# A nanobody on the edge of a HicB-like antitoxin sheet

The nanobody covers a patch of β-strands and adjoining loops on its target, a bacterial HicB-like antitoxin domain-containing protein. An exposed isoleucine sits amid small residues on the strands, with a polar loop to one side and an aspartate from a helix at the rim. All structures and binding outcomes here are computed estimates, and experiments would be needed to confirm them.

Target sequence: MERTYIGLIHKEPNSDYGVSFPDFPGCITAGDTLERARTMAAEALAIHIEGMASSGLEIPKPSSADAVVAHPDACDAIALVVVKALPEYAELQESP

Starting nanobody: EVQLVESGGGLVQAGGSLRLSCVASGITLRDRFLAWYRQPPGNERDWVATIGGGFTFYADSVKGRFTVSRDNAKNTLYLQMNSLEPEDTATYYCWDQGLSIWGQGTLVTVSS

Computed backbone of the complex, before any changes:
């Protein structure tokens, strides 16, 4: 089953469109347009998860949309991005 | 030959303050995503703070106590650390996201 994570999109006057992931501290990126920020978010998440998996770290379960909206960082968000993640770590861990 | 060199680490008492610097050579820091990470003794490297895209972001454990900043004229990344706790003891690393390059680290020891 694919996992879906929610990122927060941030914008200030004179900033890029920043993206943070409440489920993945330190997984942060940006794009100079909203569309590029969405693309960068998917790439950043994939790389972050691969790095965690290769280090033997457990991949967090996705927070619900309600939990993400309630997160303190969400008060400044202008949009959400929904990113699907590959279940490679879960599949590798399912052996008998 | 891009290099990041951290400095400013040392021994400090709990409640104290310390300012770390990361000087870059071979690359201009302006407009880049830069971060501080720390590795406590015997533990994994943990994210501390990121600056980029007009934003600063902080790990929950350091919010309100640590401030990341950049001085483009000096090509230097800073981490101002206030209200230090023994749990902040670690080797602190500066990191450039675009090139995935780490500095050598600077040790901060917070004694009680």
């Amino acid at each position: 089953m694919e996992r879906t994570y929610i990122g927060l999109i941030h914008k200030e006057p004179n900033s890029d469109y920043g993206v943070s992931f409440p489920d993945f501290p330190g997984c942060i990126t940006a794009g100079d347009t909203l569309e590029r920020a969405r693309t960068m978010a998917a790439e950043a998440l994939a790389i972050h998860i691969e790095g965690m998996a290769s280090s033997g770290l457990e991949i967090p379960k996705p927070s619900s949309a309600d939990a993400v909206v309630a997160h303190p960082d969400a008060c400044d968000a202008i949009a959400l991005v929904v990113v699907k993640a590959l279940p490679e770590y879960a599949e590798l861990q399912e052996s008998p | 030959e891009v290099q990041l060199v951290e400095s400013g680490g040392g021994l400090v008492q709990a409640g104290g303050s310390l300012r770390l610097s990361c000087v870059a050579s071979g690359i201009t820091l302006r407009d880049r995503f830069l971060a501080w990470y720390r590795q406590p003794p015997g533990n994994e490297r943990d994210w501390v703070a990121t600056i980029g895209g007009g934003f600063t972001f902080y790990a929950d454990s350091v919010k309100g106590r640590f401030t990341v900043s950049r001085d483009n004229a000096k090509n230097t990344l800073y981490l101002q650390m206030n209200s230090l706790e023994p749990e902040d003891t670690a080797t602190y690393y500066c990191w450039d996201q675009g090139l995935s390059i780490w500095g050598q680290g600077t040790l901060v020891t917070v004694s009680s």

Numbering is sequential along each chain and follows no antibody scheme. Each variant makes one swap in the current lead, the best design so far, and is compared with it.

## The starting interface

In CDR1, binder F33 lies across target I28, T29 and A30. In CDR2, T50 rests on target I28, F57 on H10 and I28, and F55 on H10, K11, E12, S15 and G18, while the backbone of G53 hydrogen-bonds to that of target D16.

From the framework, binder W47 covers target P25, G26 and I28, and K63 forms a salt bridge with target D73. CDR3 contributes Q97, which hydrogen-bonds to the backbone of target I28.

## The strand face and the D16 backbone

F57L, in CDR2, makes the modelled interaction much weaker. The original phenylalanine spans target H10 and I28, whereas the leucine variant cannot be placed on the target with confidence. Leucine is hydrophobic too, so the missing property may be the reach or flat face of a ring.

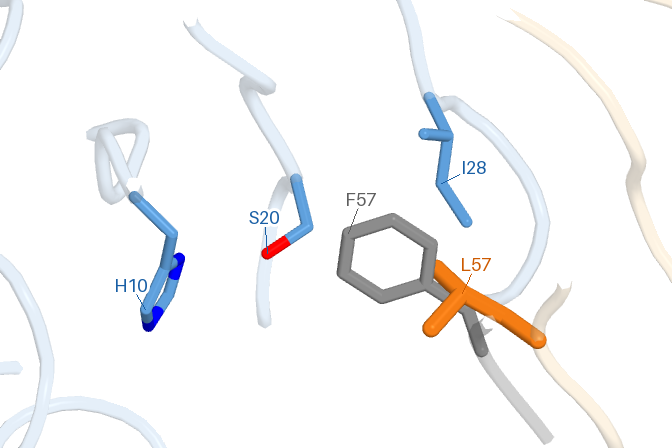
F57L near target H10, S20 and I28, with the old side chain in gray, the new one in orange and target residues in blue. In every panel, a dashed line is a polar contact in that particular model; a bond that most other predictions lack is treated as absent in the text.

F57I is far inferior to the starting design by the score. No dependable binding geometry emerges to replace the ring's contacts with target H10 and I28. Isoleucine branches close to the backbone and, like leucine, probably covers this stretch of sheet poorly.

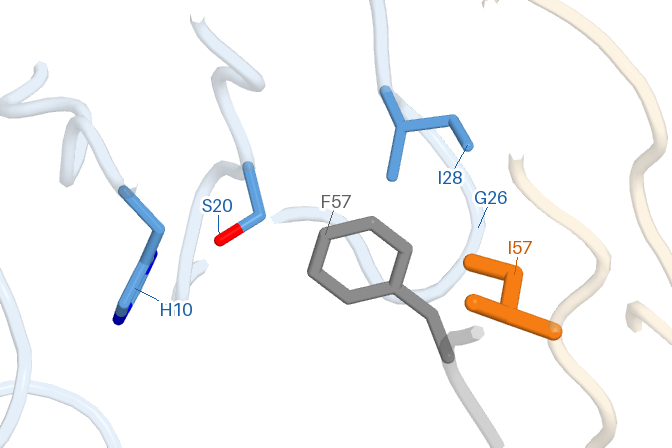
F57I with target H10, S20, G26 and I28.

In CDR1, F33Y is expected to hurt a great deal. Phenylalanine lies against target I28, T29 and A30, and adding a hydroxyl leaves the docking uncertain. The ring tip may lack room, or a hydrogen-bond partner, for that extra polar group.

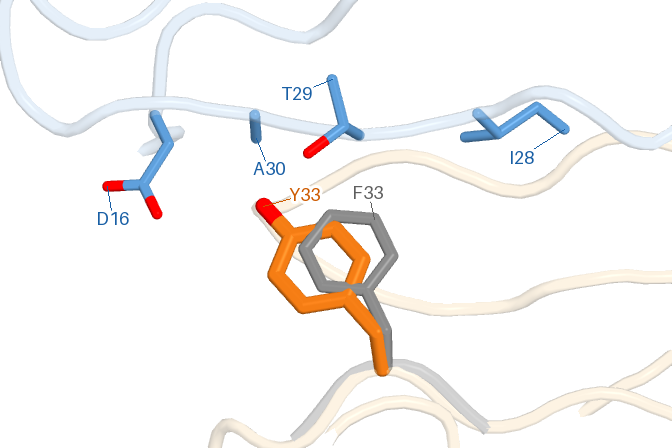
F33Y laid onto the earlier design's pose, beside target D16, I28, T29 and A30.

With G53M in CDR2, the modelled interaction weakens sharply. Glycine makes a main-chain hydrogen bond with target D16, but the methionine variant has no reliable placement. Glycine permits close approach and unusual backbone angles, and a long side chain could interfere with either.

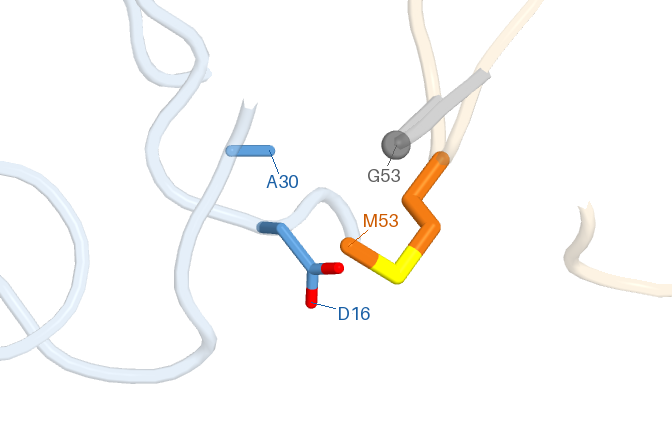
G53M laid onto the earlier design's pose, near target D16 and A30.

F57H comes out inferior by the score. Histidine keeps the contact with target I28 but gives up H10. Nearby, binder F55 gains I28 while losing target H10, E12 and S15. A smaller, more polar ring seems enough to preserve the docking, though with less hold on the H10 side of the patch.

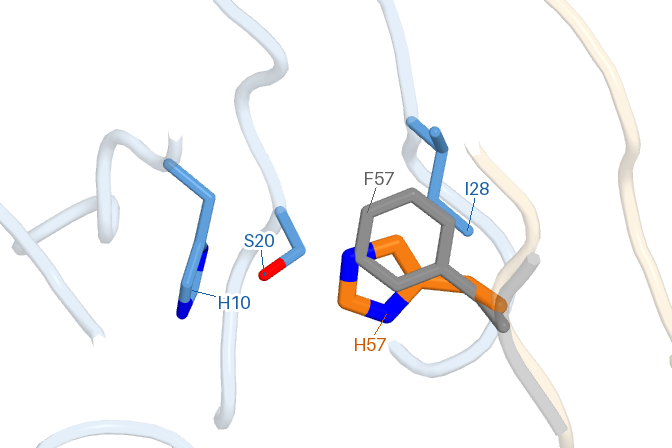
F57H alongside target H10, S20 and I28.

The swap F33W gives a far weaker modelled interaction. Where phenylalanine fits over target I28, T29 and A30, tryptophan yields no trustworthy arrangement of the complex. Taken with tyrosine, this suggests little room for a larger ring.

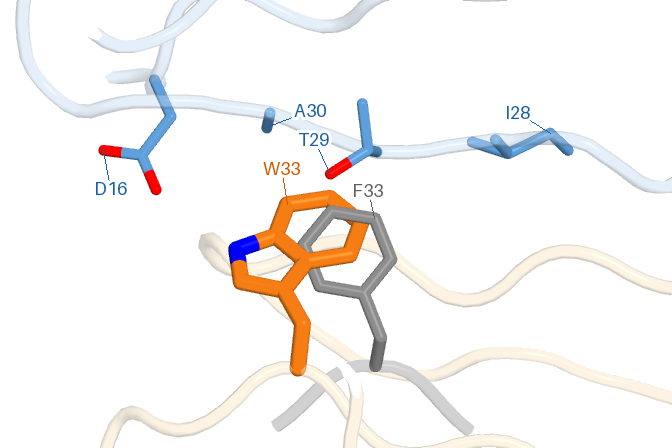
F33W with target D16, I28, T29 and A30.

F57N is expected to hurt badly. The phenylalanine's packing on target H10 and I28 gives way to an unresolved binding mode. A short polar amide offers little to an isoleucine, and the variants so far point to a need for ring surface at binder position 57.

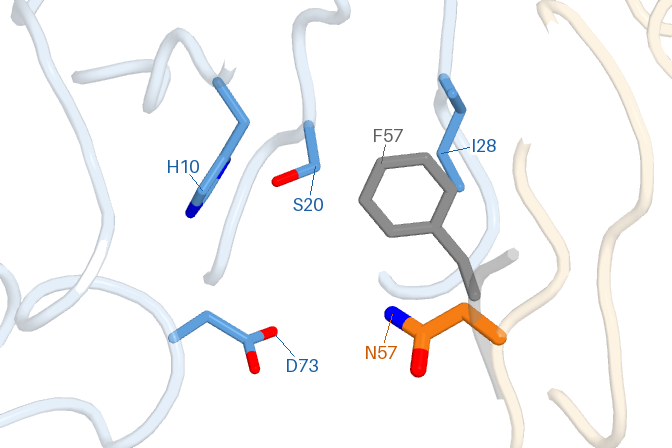
F57N among target H10, S20, I28 and D73.

By the score, F33V is greatly inferior. The ring over target I28, T29 and A30 is gone, and the nanobody's position becomes uncertain. Valine is nonpolar, but it may be too short or branch too early to suit this spot.

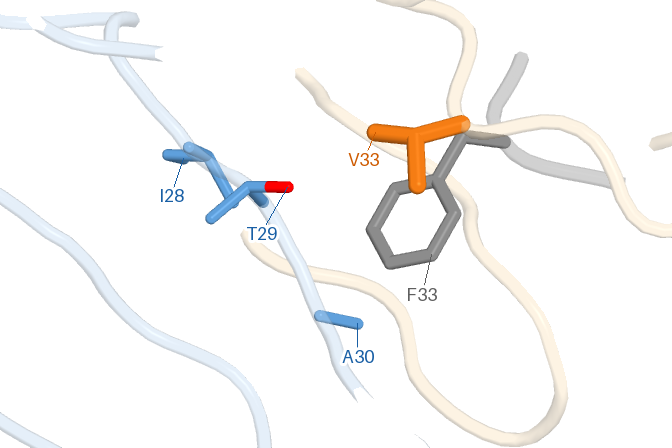
F33V facing target I28, T29 and A30.

For T50V, in CDR2, the modelled interaction becomes much weaker. Threonine sits against target I28, and although valine is nearly the same shape, the variant does not dock convincingly. The contacts do not explain this, since a methyl ought to suit isoleucine. The lost hydroxyl might have a structural role within the nanobody.

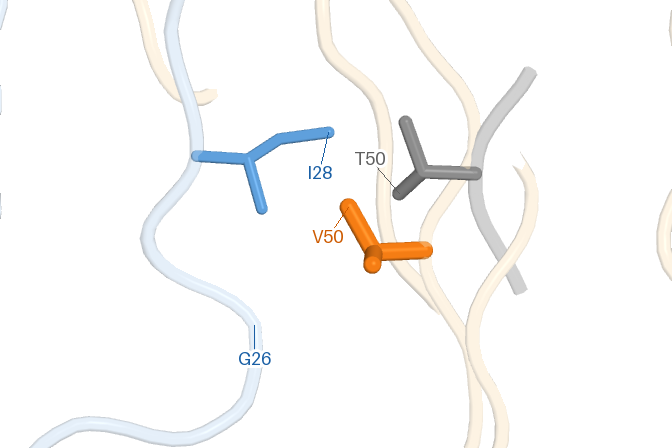
T50V next to target G26 and I28.

F57W strengthens the modelled interaction. Tryptophan keeps target I28 and trades the contact with H10 for one with G18. A glycine leaves the strand's backbone exposed, and the broad indole plausibly covers that flat surface while still leaning on the isoleucine. This variant becomes the current lead, and W57 is carried forward.

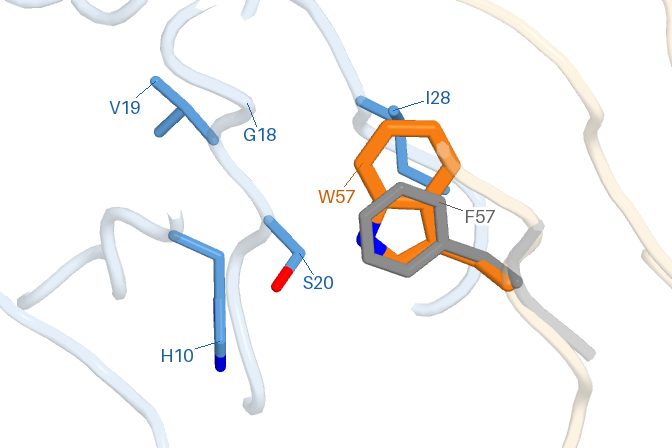
F57W over target H10, G18, V19, S20 and I28.

On the new lead, G53R is expected to hurt severely. Glycine's backbone bond to target D16 is replaced by no well-defined interface. Arginine could in principle pair with the aspartate, but its result matches methionine's, suggesting that space or loop shape matters more here than charge.

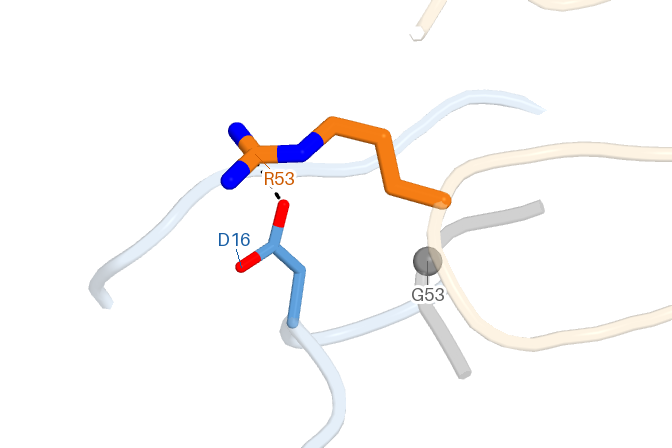
G53R beside target D16.

F33T is inferior to the current lead by the score. Threonine only grazes target I28, T29 and A30, where phenylalanine makes firm contact. Binder Q97 now hydrogen-bonds to and rests against target T29, but the salt bridge from binder K63 to target D73 is lost. The new polar contact apparently cannot offset those losses. Why threonine retains a defined docking when the similarly shaped valine does not is unclear.

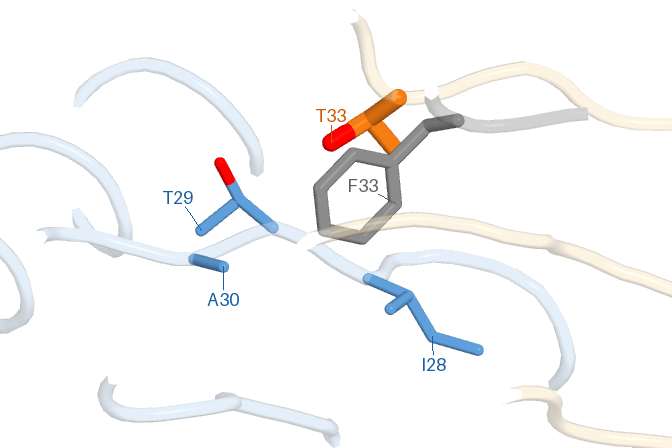
F33T with target I28, T29 and A30.

## The polar loop and the T29 strand

G54Q, in CDR2, leaves the modelled interaction weaker. Glycine merely brushes target S15, whereas the glutamine residue presses against target D16 and hydrogen-bonds to it through its own backbone, including a main-chain to main-chain bond.

The nanobody also shifts. Binder F55 gains target I28 and A30, and W57 gains H10, but G53 loses its bond to D16, F55 leaves K11, and binder E44 comes away from target L57. Position 54 thus takes over the D16 bond from its neighbor, and the rearrangement seems to cost more than the added contacts return.

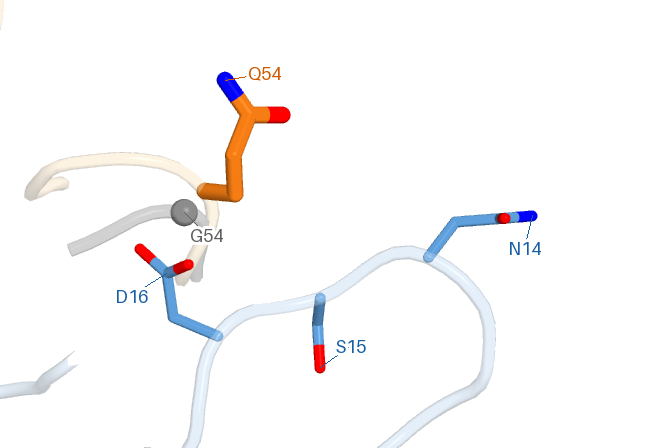
G54Q near target N14, S15 and D16, with the old binder laid onto the new pose.

F33L is expected to help. Leucine packs against target T29 alone, giving up the phenylalanine's contacts with I28 and A30, so contact coverage does not account for the gain. One reading is that leucine reaches farther than valine or threonine while fitting more easily than a ring. The current lead now carries L33 and W57.

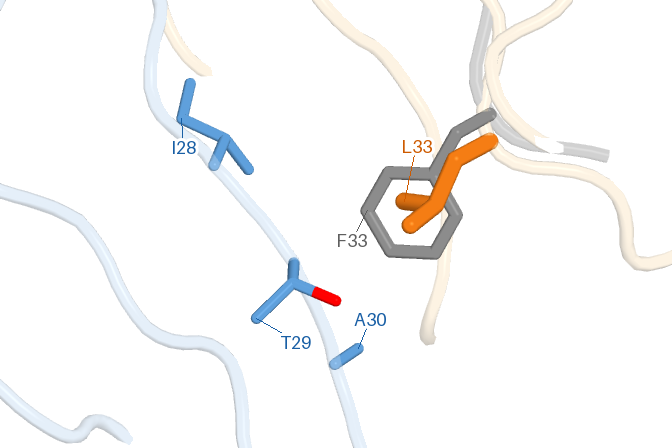
F33L against target I28, T29 and A30.

At CDR2 position 55, F55Y proves far inferior by the score. Phenylalanine nestles among target H10, K11, E12, S15 and G18, but the tyrosine variant has no convincing bound position. Polar surroundings do not guarantee a partner for a hydroxyl, and the longer ring may crowd the loop.

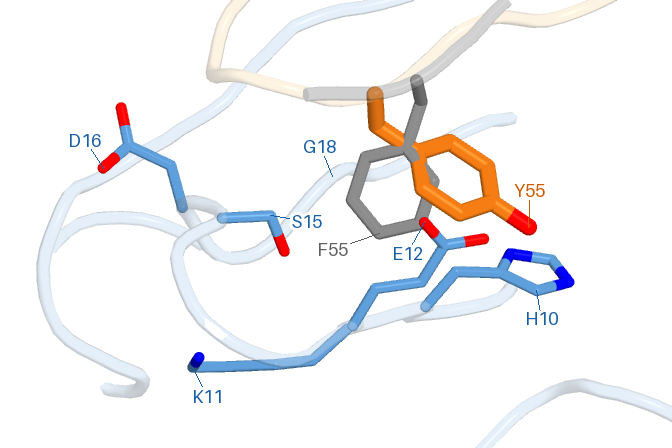
F55Y among target H10, K11, E12, S15, D16 and G18.

The modelled interaction gets much weaker with F55T. The ring's packing along the target loop, from H10 to G18, is removed, and the docking is left in doubt. A short, polar side chain that branches at the β-carbon probably fills too little of the space.

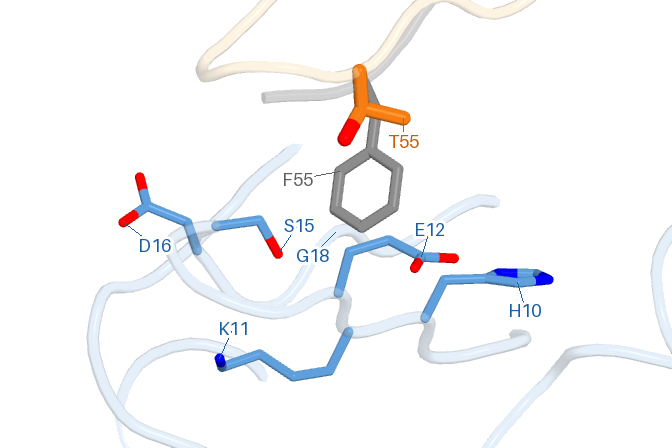
F55T laid onto the earlier design's pose, with target H10, K11, E12, S15, D16 and G18.

F55L is superior to the current lead by the score. Leucine retains target E12 and S15 and lets go of H10, K11 and G18. Again the contacts alone do not explain the improvement. Leucine may settle against the nonpolar carbons of the loop with less crowding than a ring, while binder W57 already covers G18. L55 joins L33 and W57 in the current lead.

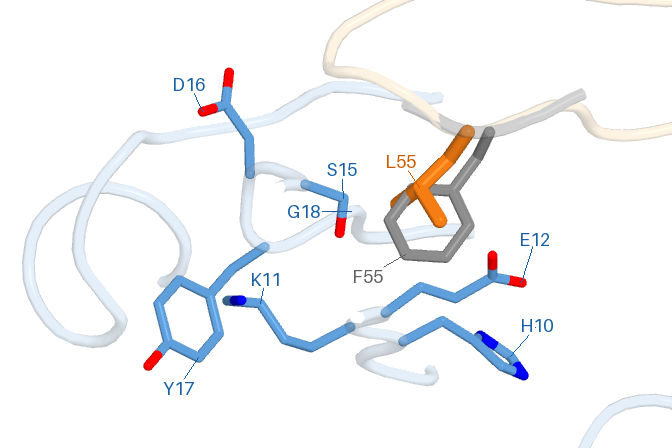
F55L with target H10, K11, E12, S15, D16, Y17 and G18.

Back in CDR1, L33D is expected to hurt greatly. Aspartate still packs against target T29, as leucine does, and adds a hydrogen bond to it. The two side chains have similar outlines, which points to charge as the problem. Stripping water from a carboxylate near target I28 and A30 probably costs more than the bond repays.

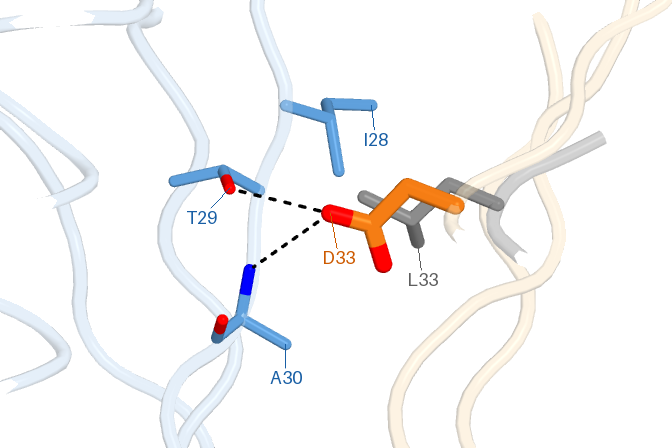
L33D facing target I28, T29 and A30.

L55I makes the modelled interaction far weaker. Isoleucine keeps the leucine's contact with target S15 but loses E12. Because the two are isomers, shape is the likely cause: branching at the β-carbon, as in threonine, puts bulk near the CDR2 backbone and leaves less at the tip to meet the target loop.

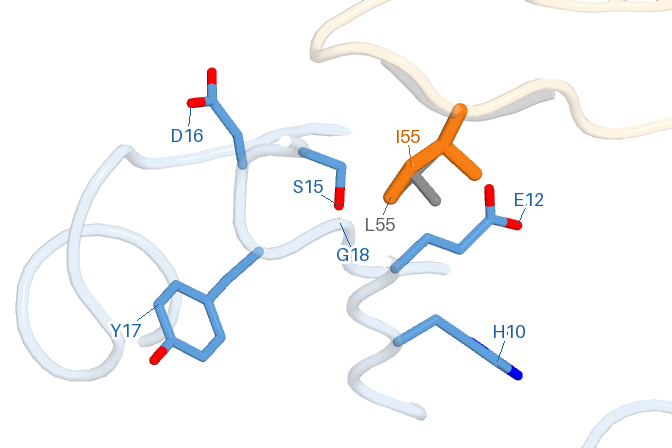
L55I near target H10, E12, S15, D16, Y17 and G18.

## The resulting complex

The best design overall combines F33L, F55L and F57W. It is far superior to the starting nanobody by the score, and its interface is predicted with confidence. The starting contacts of binder W47, T50, G53, K63 and Q97 are all present.

Final nanobody: EVQLVESGGGLVQAGGSLRLSCVASGITLRDRLLAWYRQPPGNERDWVATIGGGLTWYADSVKGRFTVSRDNAKNTLYLQMNSLEPEDTATYYCWDQGLSIWGQGTLVTVSS

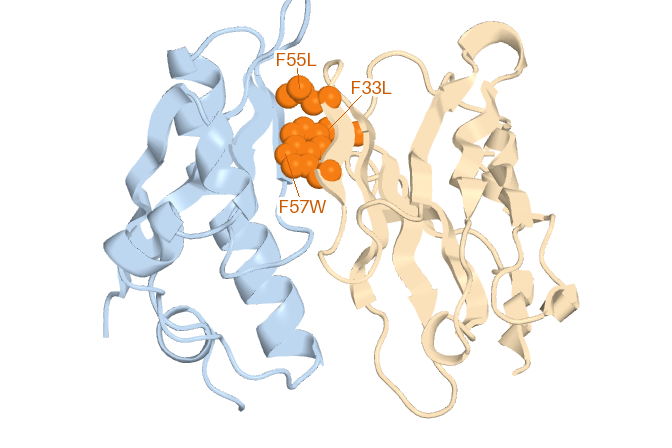
The whole final complex, with the target in pale blue, the binder in pale orange and side chains that differ from the start as orange spheres.

## What this surface wants from a binder

The predictions favor an interface built around target I28, with binder W47, T50 and W57 against it and Q97 bonded to its backbone. Position 57 does best with a broad aromatic that also covers target G18. Histidine is poorer there, and aliphatic or small polar residues are much poorer.

At binder position 33, facing target T29, and position 55, facing E12 and S15, the predictions favor leucine: nonpolar, medium-sized and branched away from the backbone. Phenylalanine is workable at both. The larger rings and β-branched residues tested at each are disfavored, as is aspartate at 33.

The predictions also favor keeping threonine at binder position 50 and glycine at 53 and 54, where CDR2 meets the target D16 loop. W47, Q97 and the K63 salt bridge to target D73 are part of the final interface, but no swap tests their importance. Extra hydrogen bonds are a poor guide on this surface, where the modelled gains appear to come from matching side-chain shape to each site.